# A nanobody against ribosomal protein bL21

The binder covers a surface of bacterial large ribosomal subunit protein bL21 formed mostly by strands, where hydrophobic side chains lie among polar and charged ones.

Target: MYAICNLKGHQVKVRPDETIKVQYRGDTKPGDIIVLDDILLLHNGKELKIGKPTVSAKVHAKVVEHGRDPKVIVFRKKKRTEYKKHKGHKQWFTLLHIEKIEAN

Starting nanobody: QVQLQESGGGLVQAGGSLRLSCAASGTSSTLDIFGWYRQAPGKEREFVAAIADDDVTSYADSVKGRFTISRDNAKNTVYLQMNSLKPEDTAVYYCAVFHEGESPFEVNLYWGQGTQVTVSS

In silico complex, binder last:
Amino acid sequence: MYAICNLKGHQVKVRPDETIKVQYRGDTKPGDIIVLDDILLLHNGKELKIGKPTVSAKVHAKVVEHGRDPKVIVFRKKKRTEYKKHKGHKQWFTLLHIEKIEAN
Amino acid sequence: QVQLQESGGGLVQAGGSLRLSCAASGTSSTLDIFGWYRQAPGKEREFVAAIADDDVTSYADSVKGRFTISRDNAKNTVYLQMNSLKPEDTAVYYCAVFHEGESPFEVNLYWGQGTQVTVSS
């Protein structure tokens, strides 16, 4: 069983009991349960349901943690020339544990 | 970069048959979920058929028993066999793919350019 969900303009594939990495959800904290209801597609093992535009289903996800991707730093060896420091771009993410996919 | 190219459309008499092809590159026909959609003039794009990575299929009620989606893994190509065609089947037919991105959880939806099917009475 899996679903494809739309999350803030990004599509993610989810299965029960998986932990997924998604775009940062700063309005949540570890332990929170969120419900994803923008379901584009559901495969229940025997049947494939396609949304028109969405499938009548809900995904229950538990916020595990928030984190940051490693900062990307470009080092330039200095000689007798001017230094340029390339600042990394930190990307925040949220880990969600998929508790349940509920088909209605 | 995923690219989808439809072919096989054309003009056909009612009751006739056509086979549409969707050649895929930058993806695999066996790893992704493929679908066919259609859009008639003045109407919204509507679902026709889909095939999942495990070959489970889904069809719109209007085409069940007449249309068959399939794939050929050696050619990385998805097909739509359309039998017993009706004037109501006249539309531009689009191939689509739900393609896994760089992350195993990320999915992207890509569309082909479309192929015209015209069914005359």

All structures and binding effects here come from calculation, not experiment. Numbering runs sequentially along each chain rather than following an antibody scheme. Every change is in the binder, and each design is compared with its parent, the best design so far.

## A50→K and T57→V

In CDR2, A50 packs against target I50, while T57 grazes target L48. What follows from lysine and valine here?

Prediction: The design ranks far lower, with no reliable pose. A long, charged lysine probably fits poorly against isoleucine, though the changes are not tested separately.

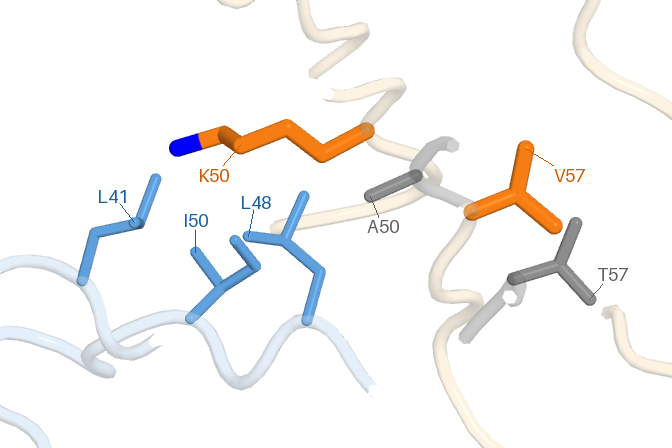
A50→K and T57→V near target L41, L48 and I50, with old side chains gray, new ones orange and target residues blue. In every panel, a dashed line is a polar contact in that particular model; only those that persist from model to model count as bonds in the text.

## D54→Q and F105→L

D54 hydrogen-bonds to target H43. In CDR3, F105 pairs backbones with target K13 and rests on I20. How do glutamine and leucine compare?

Prediction: Modelled binding is weaker. L105 keeps both contacts, but Q54 only brushes target G45. Losing the aspartate's bond to histidine is the likelier cause.

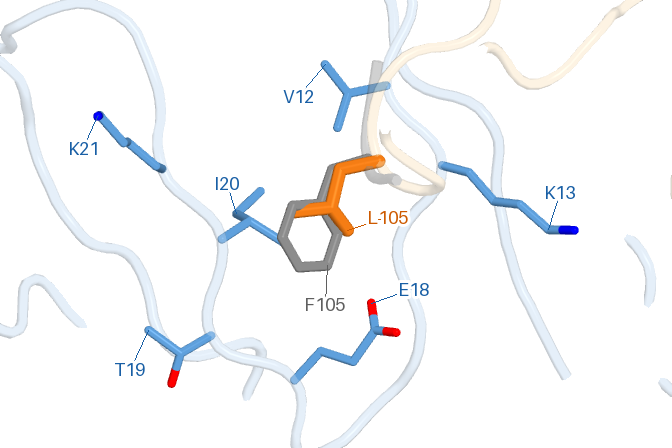
F105→L beside target K13, E18 and I20.

## I33→L and V107→W

I33 in CDR1 touches target Y2 and L41. V107 in CDR3 contacts target I4, Q11 and K13, pairing backbones with Q11. What do leucine and tryptophan do?

Prediction: Predicted binding is much weaker. L33 trades target Y2 for L48, W107 trades I4 for V12, and binder A50, A52 and F98 lose hydrophobic contacts. The altered shapes may unseat the binder.

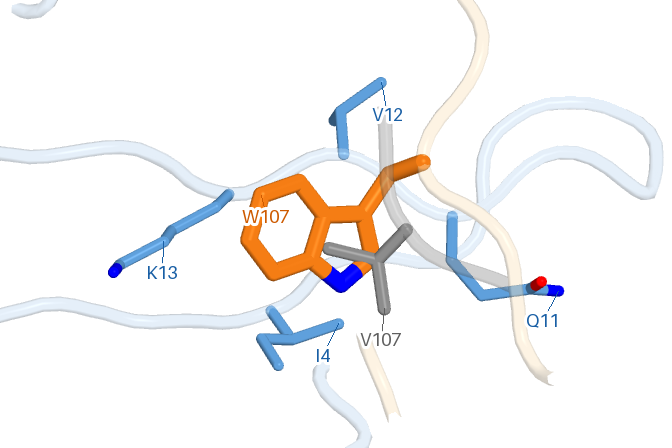
V107→W among target I4, Q11, V12 and K13.

## S58→A and E106→Q

S58 in CDR2 lies against target L48 and hydrogen-bonds to its backbone; E106 in CDR3 skims target Q11. Do the hydroxyl and the charge matter?

Prediction: The pair is predicted to be tolerated, without gain, so the parent stays. A58 still packs on L48 and Q106 remains peripheral, suggesting that both groups are dispensable.

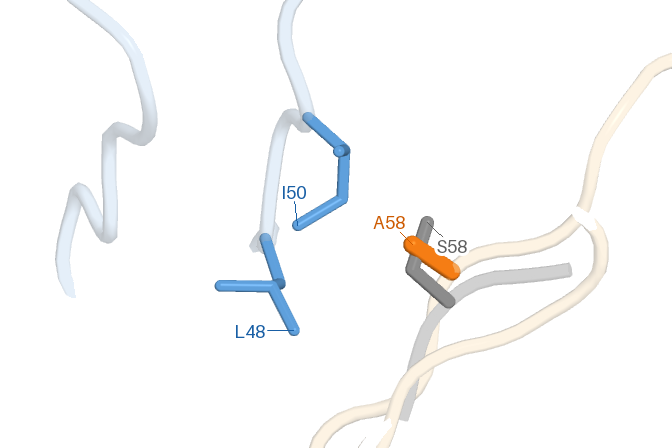
S58→A near target L48 and I50.

## I33→L and S58→F

I33 meets target Y2 and L41, and S58 meets target L48. How does leucine at 33 fare with a ring at 58?

Prediction: The combination is predicted to be very damaging and yields no dependable pose. Phenylalanine may crowd L48, but L33 also appears in an earlier steep fall, so either could be responsible.

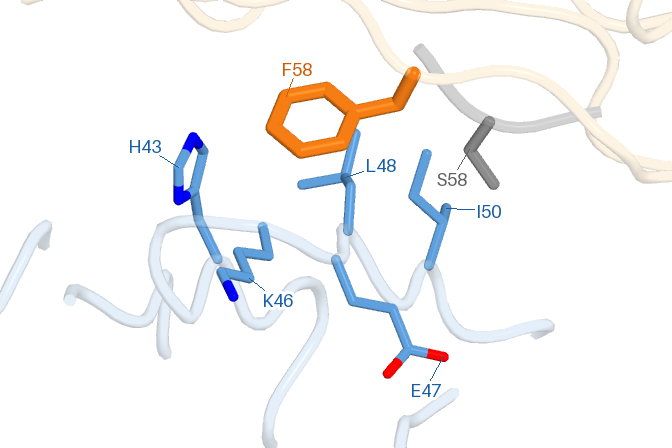
S58→F near target H43, L48 and I50.

## D53→Q and D54→N

These CDR2 aspartates hydrogen-bond to target Y2 and H43, respectively. Can neutral amides take their place?

Prediction: This design is predicted to bind more weakly. Both bonds disappear, and binder V56 loses H43 too. Asparagine nearly matches aspartate in size, which hints that charge matters at 54.

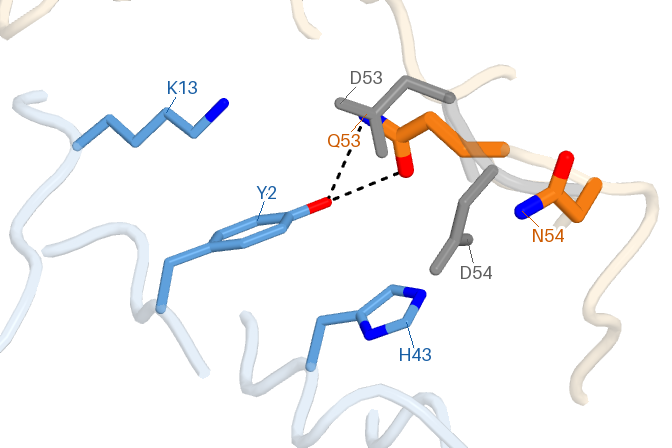
D53→Q and D54→N with target Y2, K13 and H43.

## D54→H and V56→H

D54 bonds to target H43, while V56 sits against target H43 and E47. What happens with two histidines?

Prediction: The ranking drops sharply, and no pose is trustworthy. Removing the carboxylate and placing two rings beside a histidine plausibly spoils both chemistry and fit.

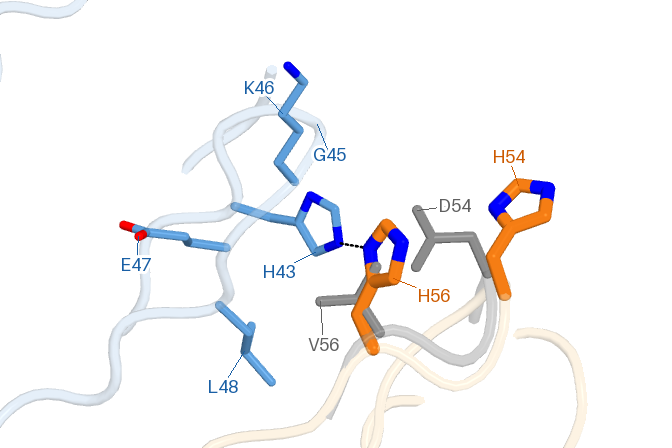
D54→H and V56→H near target H43, E47 and L48.

## S58→A and F98→W

S58 contacts target L48, and F98 in CDR3 covers target I4 and L41. What comes of shrinking one and enlarging the other?

Prediction: Predicted binding is stronger, and both changes carry forward. A58 and W98 keep their packing partners, although target K13 loses its salt bridge to binder E100 and its contact with V107. Since A58 earlier accompanied no gain, the larger ring probably helps by covering the hydrophobic patch more fully.

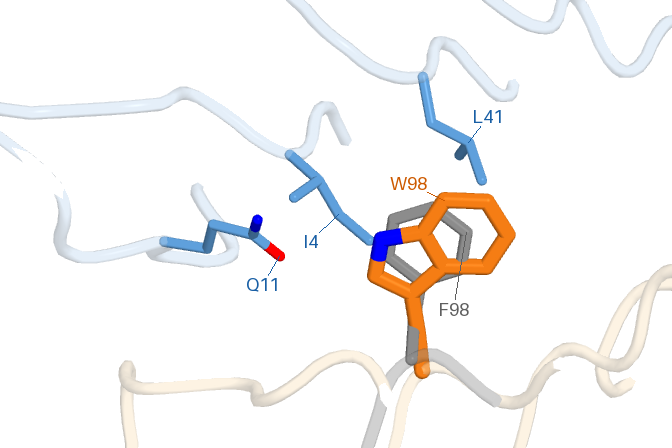
F98→W beside target I4, Q11 and L41.

## A52→T and F105→V

A52 in CDR2 touches target L48. F105 pairs with target K13 and, in this parent, reaches both E18 and I20. How do β-branched replacements fare?

Prediction: The design ranks lower. T52 adds target H43, but V105 loses E18, binder D53 loses its bond to Y2, and W98 leaves L41. Threonine may displace CDR2, though valine could share the blame.

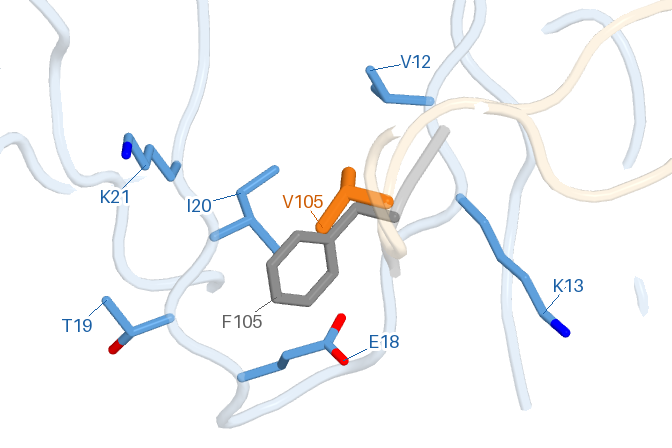
F105→V near target K13, E18 and I20.

## A50→N and D54→E

A50 faces target I50, and D54 bonds to target H43. What if alanine turns polar and the acid grows longer?

Prediction: Computed binding is far weaker. N50 still meets I50, but E54 has no stable partner and binder W98 shifts off target L41. Charge alone seems insufficient at 54, and an amide may suit I50 poorly.

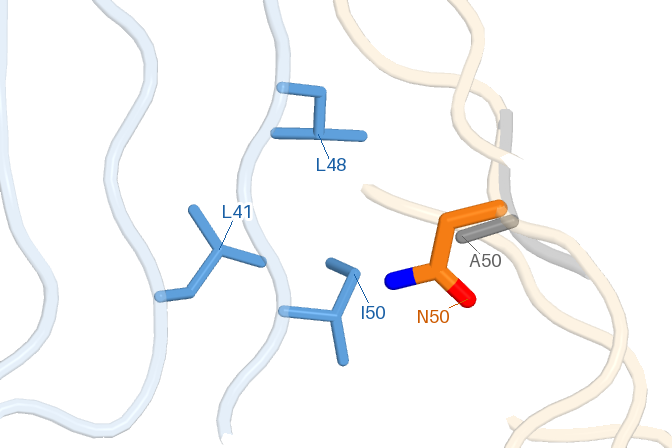
A50→N near target L41, L48 and I50.

## T57→P and F105→N

T57 hardly reaches target L48, whereas F105 contacts target K13, E18 and I20. What do proline and asparagine bring?

Prediction: The design is predicted to bind more tightly and becomes the parent, with both changes. N105 keeps the backbone pairing and I20 contact, adding hydrogen bonds to E18 and the K13 backbone. These bonds, unavailable to phenylalanine, leucine or valine side chains, may explain the gain. P57 remains marginal but could stiffen CDR2.

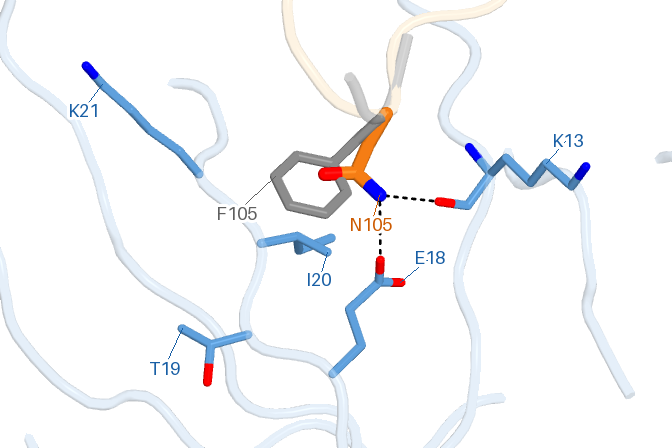
F105→N beside target K13, E18 and I20.

## L31→I and E102→P

L31 in CDR1 brushes target K13, and E102 in CDR3 has no lasting target contact. Do these outlying positions matter?

Prediction: The ranking holds level, and the parent stays. Neither new residue engages the target. Binder D32 gains a salt bridge to target K13 while A52 and D53 lose contacts, perhaps an even trade.

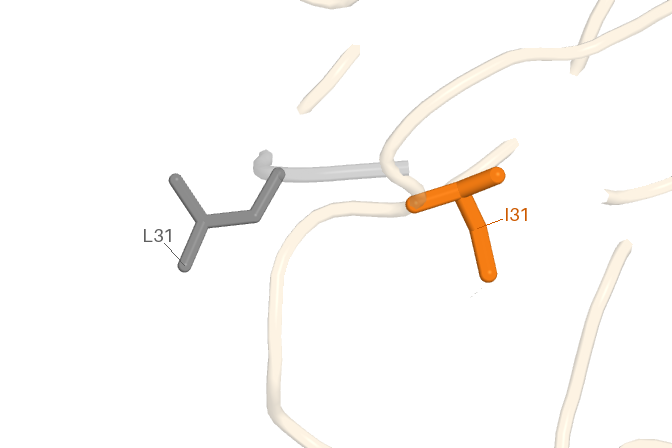
L31→I, with the old binder laid onto the new pose and no target residue close enough to draw.

## I33→V and L109→T

I33 packs against target Y2 and L41; L109 in CDR3 only grazes target Q11. What is the effect of two smaller side chains?

Prediction: The changes are predicted to be severely damaging, leaving no credible pose. Valine might weaken the packing, but L109's faint contact offers little explanation.

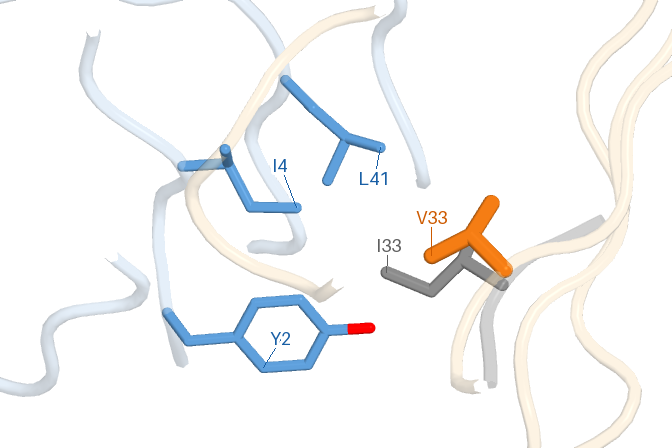
I33→V, laid onto the parent's pose, near target Y2, I4 and L41.

## I33→V and E106→L

I33, against target Y2 and L41, again becomes valine, while E106, at the fringe of target Q11, becomes leucine. How does this pairing fare?

Prediction: Predicted binding is about unchanged, so neither is kept. V33 retains L41 alone, and L106 skims target H10 and Q11. Valine can therefore be accommodated, which casts suspicion on L109→T in the previous design, perhaps through lost support for CDR3.

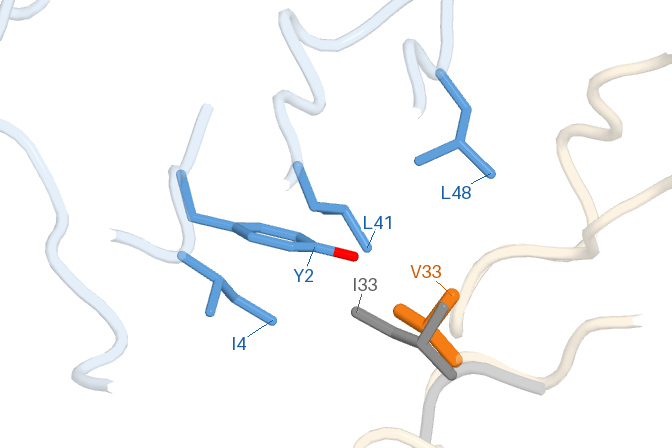
I33→V near target Y2, I4 and L41.

## F34→M and A58→S

F34 in CDR1 makes no steady contact with the target, and A58 rests on target L48. What do methionine and a restored serine do?

Prediction: The design ranks alongside the parent, which stays. M34 remains out of contact, and S58 recovers its bond to the L48 backbone. That bond again appears optional.

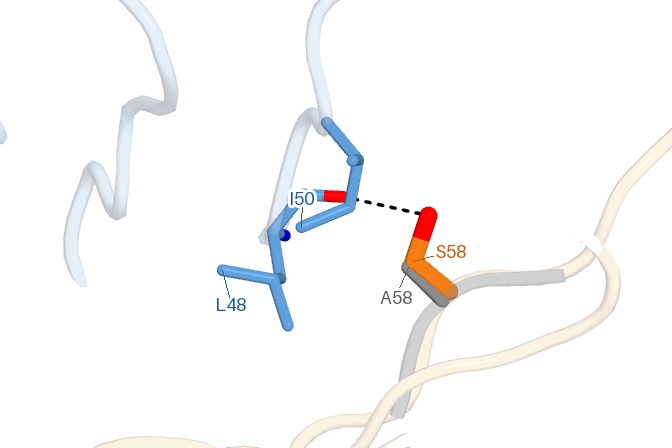
A58→S near target L48 and I50.

## P57→V and E106→Y

P57 lightly touches target L48, as E106 does target Q11. What follows from valine and tyrosine?

Prediction: Both are predicted to be tolerated, but the parent is retained. Y106 packs against target H10, V12 and V22 and bonds to the Q23 backbone, while V57 stays marginal. Either these contacts add little or losing proline offsets them.

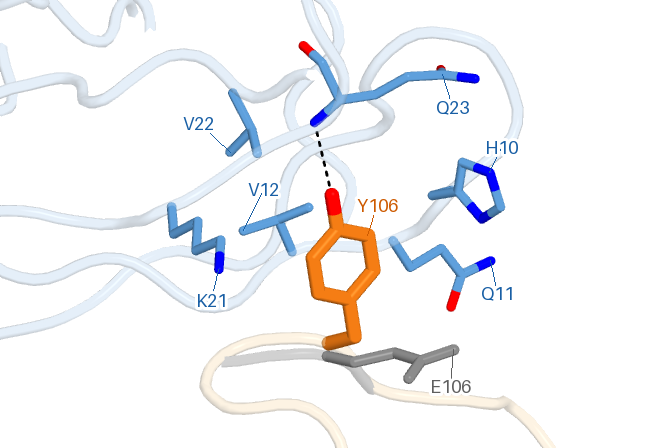
E106→Y among target H10, V12, V22 and Q23.

## L31→V and V107→T

L31 grazes target K13. V107 contacts target Q11 and K13 and pairs backbones with Q11. How do a shorter side chain and an added hydroxyl fare?

Prediction: Modelled binding stays similar, and the parent stands. V31 is out of contact; T107 preserves the pairing and packs on target I4 and Q11. Unlike tryptophan, threonine mimics valine's shape, which may be what counts.

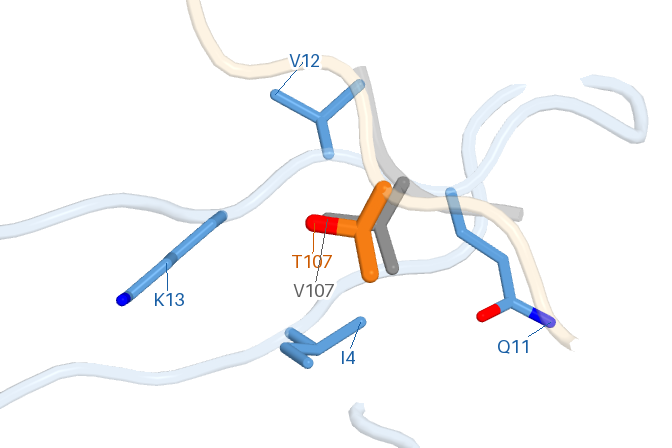
V107→T beside target I4, Q11 and K13.

## I33→F and D53→W

I33 touches target Y2 and L41, while D53 both packs against and bonds to Y2. What do two aromatic rings do here?

Prediction: Weaker binding is predicted. W53 contacts Y2 without the hydrogen bond, F33 trades Y2 for target I50, and binder W98 moves off L41. Crowding is a plausible cause.

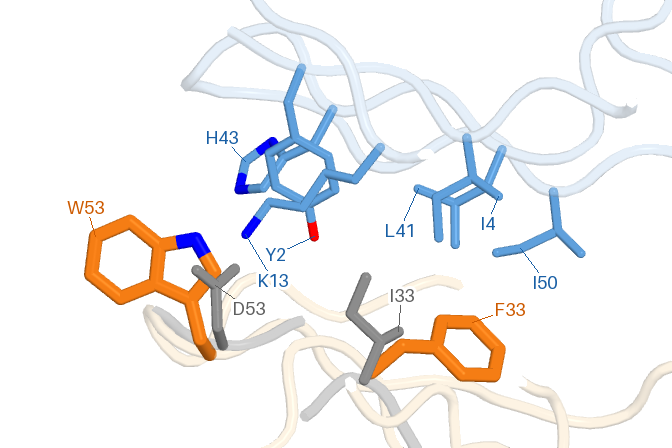
I33→F and D53→W near target Y2, L41 and I50.

## A58→V and E106→Q

A58 packs against target L48, and E106 skims target Q11. How do valine and glutamine compare?

Prediction: The design ranks lower. Both keep their partners, but binder A52 loses target L48 and D53 loses Y2. Because Q106 was tolerated earlier, valine's extra bulk is the likelier cause.

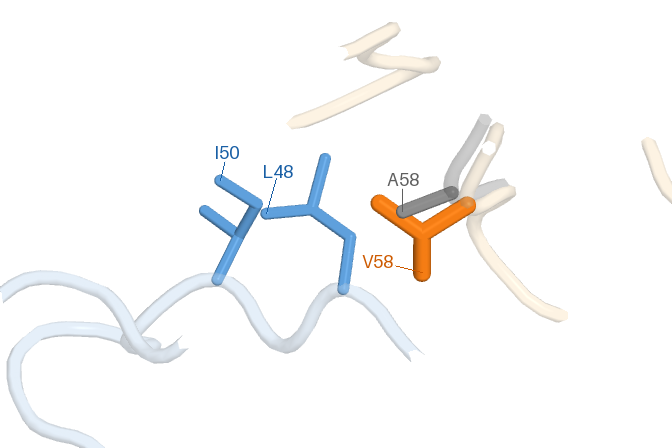
A58→V near target L48 and I50.

## The resulting design

The best design carries T57→P, S58→A, F98→W and F105→N. It ranks far higher than the start, with moderate confidence in its predicted interface.

Final nanobody: QVQLQESGGGLVQAGGSLRLSCAASGTSSTLDIFGWYRQAPGKEREFVAAIADDDVPAYADSVKGRFTISRDNAKNTVYLQMNSLKPEDTAVYYCAVWHEGESPNEVNLYWGQGTQVTVSS

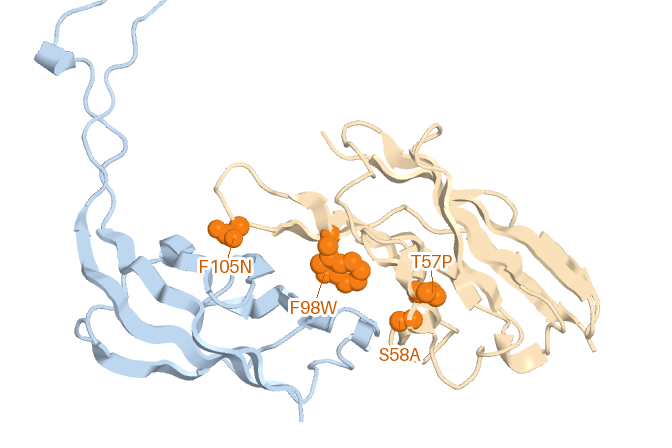
The final complex, with the target pale blue, the binder pale orange and changed side chains as orange spheres.

## What this target wants

The predictions favor hydrophobic cover for target Y2, I4 and L41, supplied by tryptophan at binder position 98 and isoleucine at 33, where valine can also serve. Against target L48 and I50, they favor small side chains: alanine at 50 and 52, and alanine or serine at 58. Binder F47 and V56 complete the packing, against target I50 and H43 respectively.

Among polar contacts, they favor aspartate at 54 for target H43 and, less clearly, at 53 for Y2. CDR3 pairs backbones with target K13 and Q11, best with asparagine at 105, which also bonds to E18, and compact valine or threonine at 107. Binder positions 31, 57, 102 and 106 appear permissive.

The predictions argue against replacing D54, enlarging 50, 52 or 58, or putting leucine or phenylalanine at 33, tryptophan at 107 or threonine at 109. Because the changes come in pairs, each of these warnings remains an inference.